# Minibinder mutations against 6-carboxy-5,6,7,8-tetrahydropterin synthase

The target was 6-carboxy-5,6,7,8-tetrahydropterin synthase from a Planctomycetota bacterium.

Target sequence: MRRFKYQASVKGTFAAAHNLVNYRGACERLHGHNYTVTLVVGTNSLNRFSMVADFRVLKDALRRAFEVLDHTYLNELPQFEGEQTTAERIAVVIADLVKPHLPQDVVLCEVRVCESEDCCVSYFPDEE

Starting binder: GLPPSELSLSDFDFGDRYEPLSYSFEKKRGRLRVRNRRTGKVYDLAVNPSISEPNTYLAISDDALVIKMRRNEETGKVEIVRVAQ

The two are predicted to dock like this:
Amino acid sequence: MRRFKYQASVKGTFAAAHNLVNYRGACERLHGHNYTVTLVVGTNSLNRFSMVADFRVLKDALRRAFEVLDHTYLNELPQFEGEQTTAERIAVVIADLVKPHLPQDVVLCEVRVCESEDCCVSYFPDEE
Amino acid sequence: GLPPSELSLSDFDFGDRYEPLSYSFEKKRGRLRVRNRRTGKVYDLAVNPSISEPNTYLAISDDALVIKMRRNEETGKVEIVRVAQ
């Protein structure tokens, strides 16, 4: 059953470098990716302007997350300390970075991170 | 090692693979422009110092090109260690 009557989404891209440590019994080679990120928020009732949220606010939240991640070497960021820099972890980090900038009356439903056209991960921070 | 703010274009020696075109430091970020000598394609890269490796930098583009580079202490030149895409 659908949890929210309405959902809104915005999309953005950022570039970063990373490697997976000890992935094949040795250091994995350095990689660069252009990540495509989709942010989805939900609600059961629209605001006074008949919107889920202003798309500018959602895009700004995503931009603020990208200010941390864009054109960086992810492995040395404090957000990935003790963790691999997988698309799954990137999605969780983005969720944490965007949450403070979202309207209080919406729920963050999904962060989708694609490291290529064909390879995507979705994280659902609202679900238990 | 030198912070990105103290680098200049003449510090980069990328040999036969890339031609350094310009370098500047703005808003706490190094910006390096290079040409691939084989293809002629130009890349704009953000230069980041490595936290864990001395004299080491990662130049990251929005075209997935990444250049890991290191300052040679004997020559003072910043040279390619690895290229990834």

All structures and binding effects described here were computed, not measured.

## Around the target's His71 and Glu76

Trial 1 changed the binder's Asn48 to His and Gln85 to Glu. Asn48 had hydrogen-bonded to the backbone of target His71, while Gln85 had no stable contact. Predicted binding weakened, and the binder could not be placed reliably. A bulkier ring may not reproduce the amide's hydrogen bond, though neither mutation was tested alone.

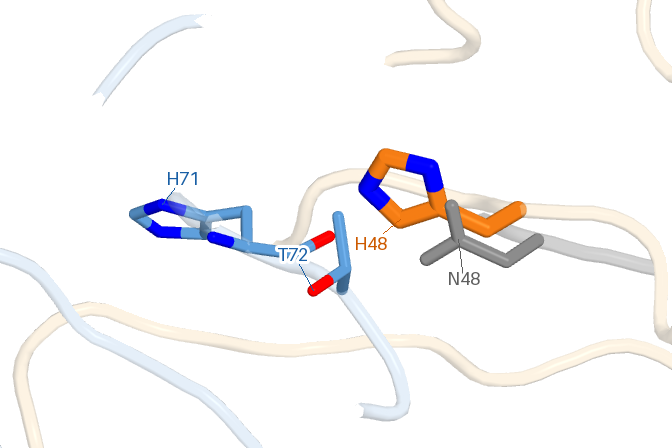
Asn48 to His beside target His71 and Thr72, with the old side chain gray, the new one orange and target residues blue. Only one of the repeated predictions is pictured each time, with dashes for its possible hydrogen bonds; the text follows the consensus of the predictions, so the two can differ.

Trial 2 changed Ile51 and Ile60 to Met. Ile51 had rested against target Glu76, bonding to it through its backbone, and Ile60 against target Ala16, Ala17, His71, Thr72 and Tyr73. We saw looser predicted binding, with no dependable pose. Flexible methionine may fill these sites less well than a compact, branched side chain.

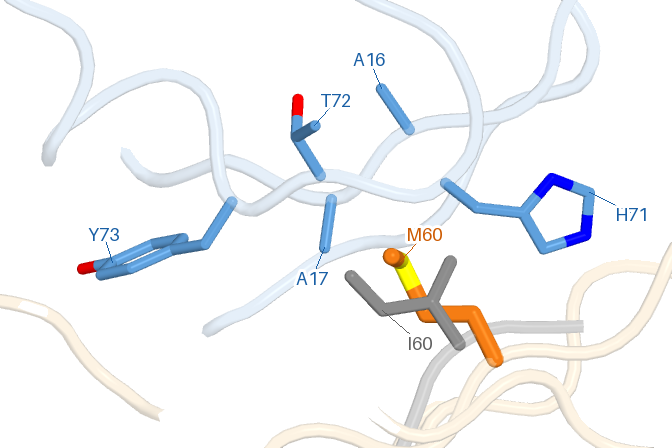
Ile60 to Met with target Ala16, Ala17, His71, Thr72 and Tyr73.

Trial 3 changed Arg29 to Ser and Ser52 to Asp. Arg29 had grazed target His71, and Ser52 had bonded to target Glu76 through backbone and side chain. Predicted affinity was about equal to the starting design's. Ser29 made no lasting contact, while Asp52 kept the backbone bond and lay against Glu76, which perhaps offset their like charges.

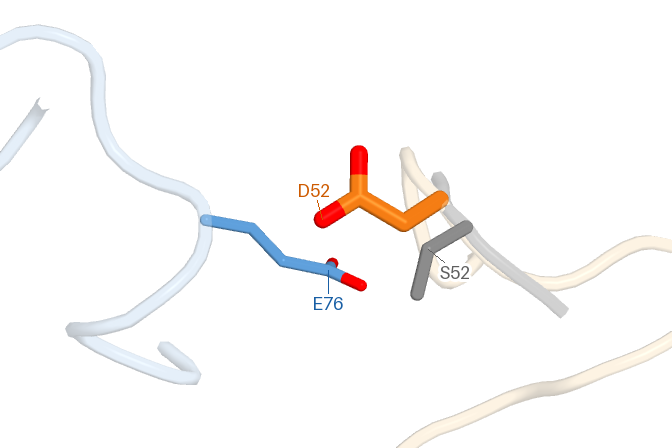
Ser52 to Asp beside target Glu76.

## The binder's fourth and fifth strands

Trial 4 changed Asp62 and Ala64 to Leu. Asp62 had made backbone hydrogen bonds to target Asn34 and His71, and Ala64 had brushed target Gly32 and Asn34. The variant was predicted to bind about equally well. Leu62 kept only the Asn34 bond, while Leu64 settled against target Gly32, His33 and Asn34, so gains and losses may have cancelled.

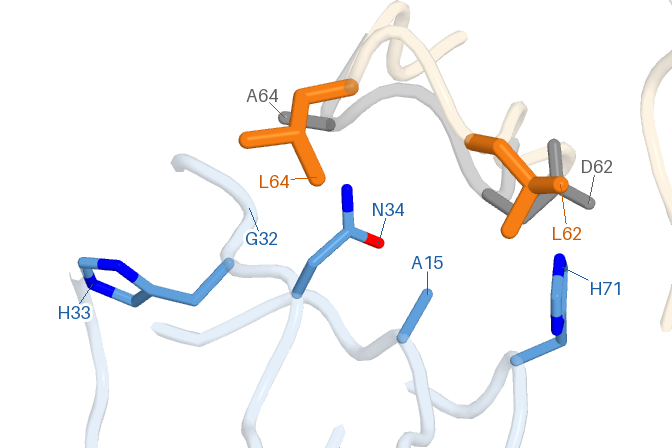
Asp62 to Leu and Ala64 to Leu with target Ala15, Gly32, His33, Asn34 and His71.

Trial 5 combined Ser52 to Asp, at the contact with target Glu76, with Leu58 to Ile, where leucine had touched target Leu30 and Tyr73. Predicted binding improved, and both mutations were carried forward in the new best design so far. Asp52 behaved as before, and Ile58 touched only Tyr73. Isoleucine's preference for strands may have helped, but the contacts did not explain the gain.

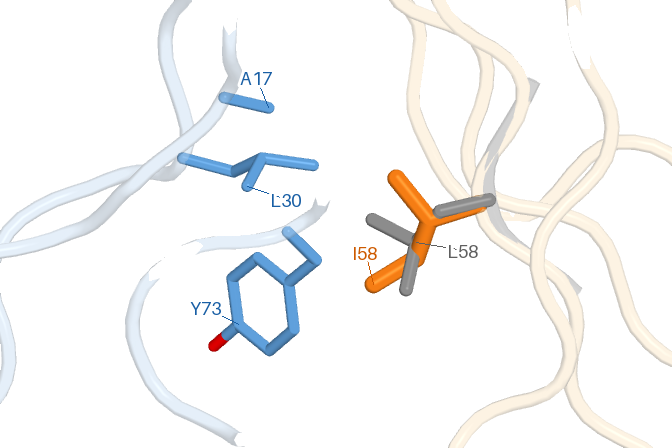
Leu58 to Ile with target Ala17, Leu30 and Tyr73.

Trial 6 changed Arg29 to Leu and Val66 to Asp. In the best design so far, Arg29 hydrogen-bonded to the backbone of target Asp70, and Val66 sat against target Ala17 and Leu30. We saw much looser predicted binding and no reliable placement. Leucine cannot make that side-chain bond, and a charge on the nonpolar patch was probably costly.

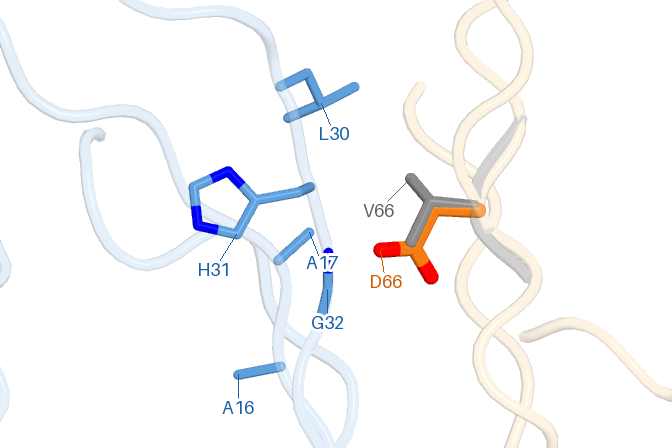
Val66 to Asp, laid onto the earlier design's pose, near target Ala17 and Leu30.

Trial 7 changed Ile60 to Leu and Ala64 to His. Ile60 had nestled among target Ala16, Ala17, His71 and Thr72, while Ala64 had skimmed target Gly32 and Asn34. Predicted affinity fell far below that of the best design so far. Both new residues kept the same neighbours, leaving the drop unexplained, although leucine's different branching could have mattered.

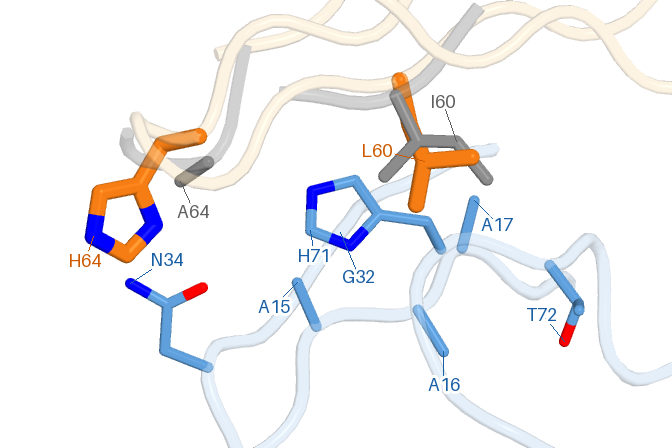
Ile60 to Leu and Ala64 to His with target Ala16, Ala17, Gly32, Asn34, His71 and Thr72.

Trial 8 changed Ser61 to Leu and Lys68 to Met. Ser61 had lightly touched target Ala15, Asn34 and His71, and Lys68 target Leu30. The variant was predicted to bind far worse, and its pose was uncertain. Such faint contacts explained little, though position 61 may have lacked room for a larger residue.

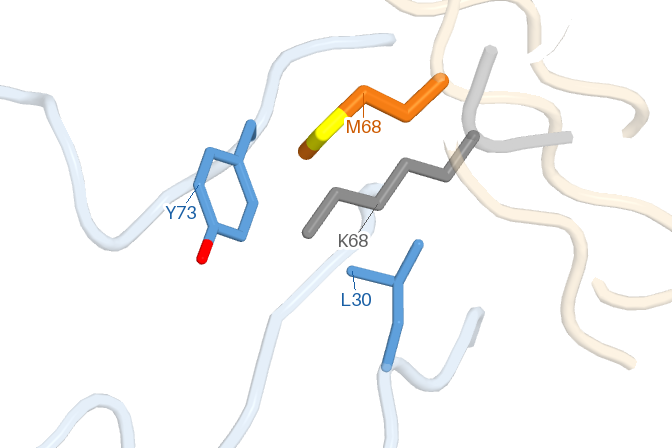
Lys68 to Met near target Leu30 and Tyr73.

## The target's Ala15 to Ala17 and Asp70 to Tyr73

Trial 9 changed Ile58 and Asp62 to Tyr. Ile58 had leaned on target Tyr73, while Asp62 had bonded to target His71 and, through its backbone, target Asn34. Predicted binding stayed about the same. Tyr58 reached target Leu30 as well as Tyr73, and Tyr62 lay against target Ala15 and His71 while keeping the Asn34 bond. That bond needs no particular side chain, which may explain the tolerance.

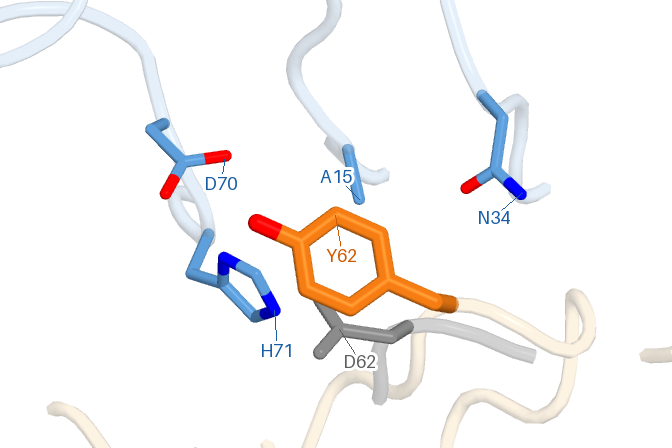
Asp62 to Tyr with target Ala15, Asn34, Asp70 and His71.

Trial 10 changed Arg29 and Ile60 to Asn, at the bond to target Asp70 and the packing site around target Ala16 and Ala17. We saw much looser predicted binding, without a trustworthy pose. Asparagine was probably too short to replace the arginine and too polar to replace the isoleucine.

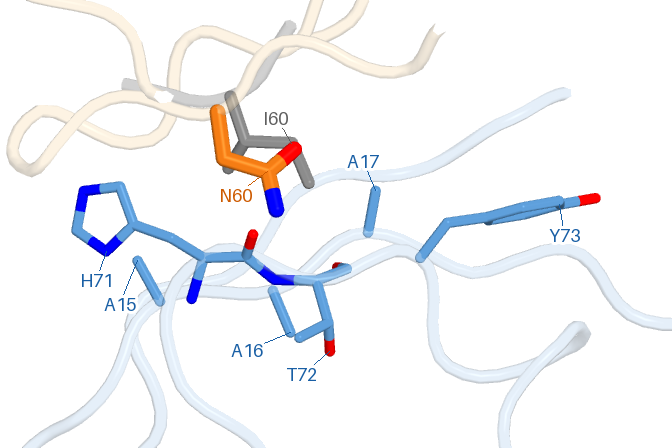
Ile60 to Asn with target Ala15 to Ala17 and His71 to Tyr73.

Trial 11 changed Ile58, which touched target Tyr73, to Met, and Val66, which covered target Ala17 and Leu30, to Gln. Predicted affinity was far below that of the best design so far, and no clear pose emerged. Since position 58 had accepted other large side chains, the polar residue at 66 was the likelier cause, though it was not isolated.

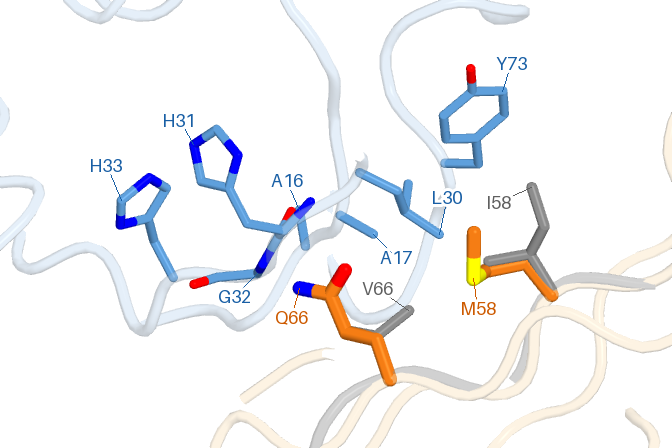
Val66 to Gln and Ile58 to Met, laid onto the earlier design's pose, near target Ala17, Leu30 and Tyr73.

Trial 12 changed Arg29 to Phe and Asn48 to Gln. The old residues had bonded to the backbones of target Asp70 and His71, respectively. The variant was predicted to bind worse. Both bonds disappeared, leaving only glancing contacts along the target's Asp70 to Tyr73 loop. Glutamine kept the amide, but its extra length probably misplaced it.

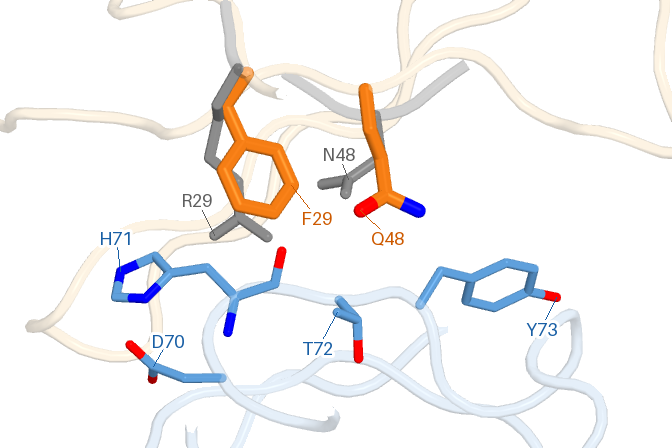
Arg29 to Phe and Asn48 to Gln with target Asp70, His71, Thr72 and Tyr73.

Trial 13 changed Ile58, beside target Tyr73, to Phe, and Ile60, against target Ala16, Ala17, His71 and Thr72, to Val. Predicted binding stayed about the same. Phe58 kept the Tyr73 contact, and Val60 touched target Ala15, Ala16 and His71. Like isoleucine, valine is nonpolar and branches next to the backbone, which may be what this site required.

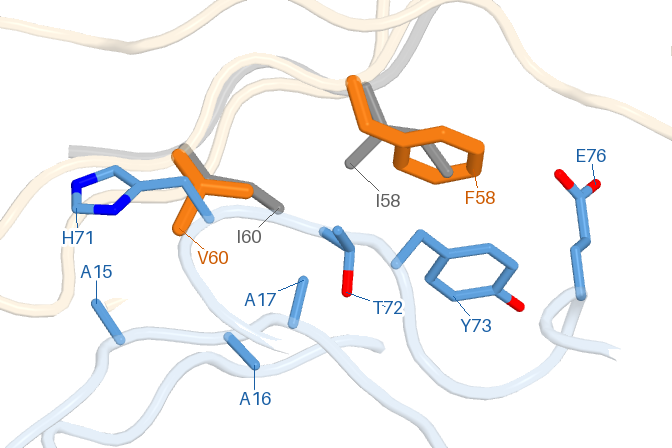
Ile60 to Val and Ile58 to Phe with target Ala15, Ala16, Ala17, His71 and Tyr73.

Trial 14 changed Ser61 to Val and Lys68 to Thr, revisiting the light contacts with target Ala15, Asn34, His71 and Leu30. We saw much looser predicted binding and no settled pose. As in trial 8, extra bulk at 61 or loss of the lysine could have been responsible.

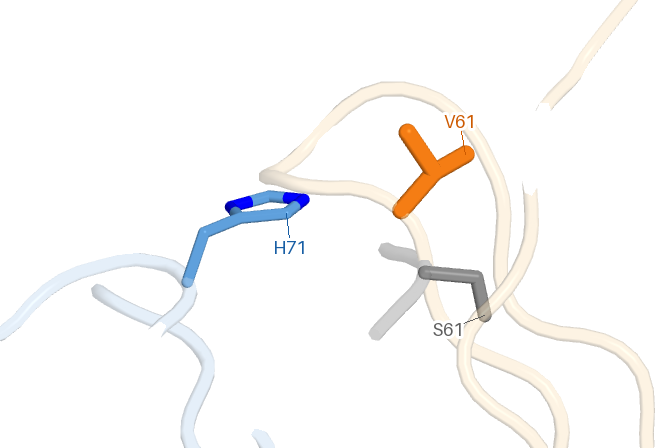
Ser61 to Val near target His71.

Trial 15 changed Arg29, bonded to target Asp70, to Tyr, and Ile60, in its site by target Ala16 and Ala17, to Thr. Predicted affinity was far below that of the best design so far, with no reliable pose. Threonine is shaped like valine, so its polarity may have hurt, but losing the arginine could also have contributed.

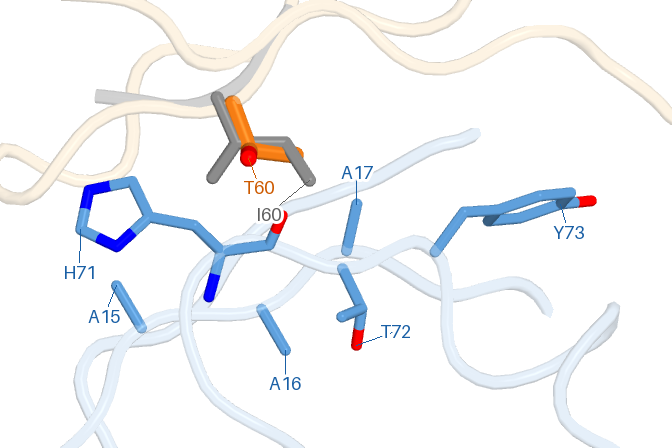
Ile60 to Thr with target Ala15 to Ala17 and His71 to Tyr73.

## The rim and centre of the binder's sheet

Trial 16 changed Pro49 to Lys and Leu65 to His. Pro49 had only grazed target Glu76, and Leu65 had no persistent contact. The variant was predicted to bind far better and became the best design so far, carrying both mutations forward.

Neither new residue gained a contact, but others shifted. Binder Asn48 now rested on target Thr72, which binder Ile60 had left. Binder Asp62 added a backbone bond to target His71, and binder Ala64 met target Gly32. The effect was probably indirect, perhaps because removing proline let its strand sit more regularly, though the mutations were not separated.

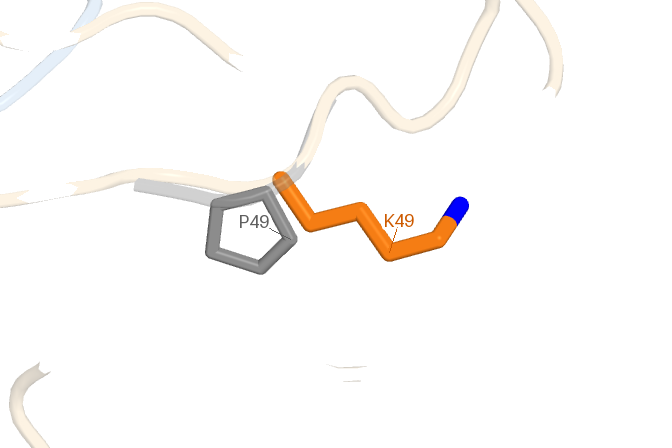
Pro49 to Lys, with no target residue close enough to be drawn.

Trial 17 changed Ile60 to Gln and Asp62 to Thr. Ile60 had covered target Ala15, Ala16, Ala17 and His71, while Asp62 had bonded to target Asn34 and His71. Predicted binding weakened greatly, and the binder could not be positioned with confidence. Position 62 had tolerated other replacements, so suspicion fell mainly on the polar residue at 60.

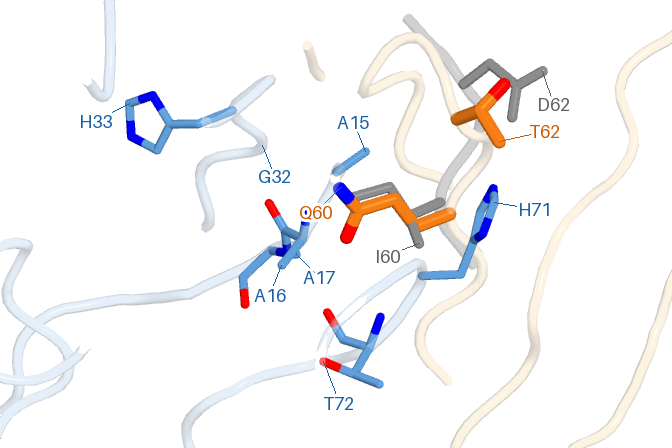
Ile60 to Gln and Asp62 to Thr with target Ala15 to Ala17, Gly32, His33, His71 and Thr72.

## What the target wants from a binder

The best design overall came from trial 16 and carried Pro49 to Lys, Ser52 to Asp, Leu58 to Ile and Leu65 to His. It had a confidently modelled interface and was predicted to bind far better than the start.

Final binder: GLPPSELSLSDFDFGDRYEPLSYSFEKKRGRLRVRNRRTGKVYDLAVNKSIDEPNTYIAISDDAHVIKMRRNEETGKVEIVRVAQ

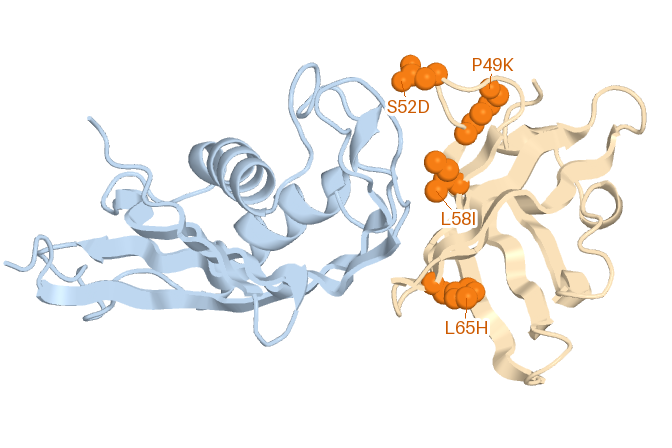
The final complex, with the target pale blue, the binder pale orange and side chains that differ from the start as orange spheres.

Mutations always came in pairs, so preferences at single positions remain inferences. The predictions favor a nonpolar centre: Ile, or perhaps Val, at binder position 60 against target Ala15 to Ala17 and His71, and Val66 over target Ala17 and Leu30. Position 58, facing target Tyr73, favored Ile but also accepted aromatic rings.

Around that centre, the predictions favor hydrogen bonds from binder Arg29 and Asn48 to the backbone of target Asp70 and His71. Binder residues 50 to 52 held target Glu76, and binder position 62 held target Asn34, largely through backbone bonds that left some freedom in the side chains. Binder Lys49 and His65 are worth keeping together despite making almost no contact.

The predictions argue against polar residues at binder positions 60 and 66, Leu or Met at 60, replacing Asn48, and changing Ser61 and Lys68 together.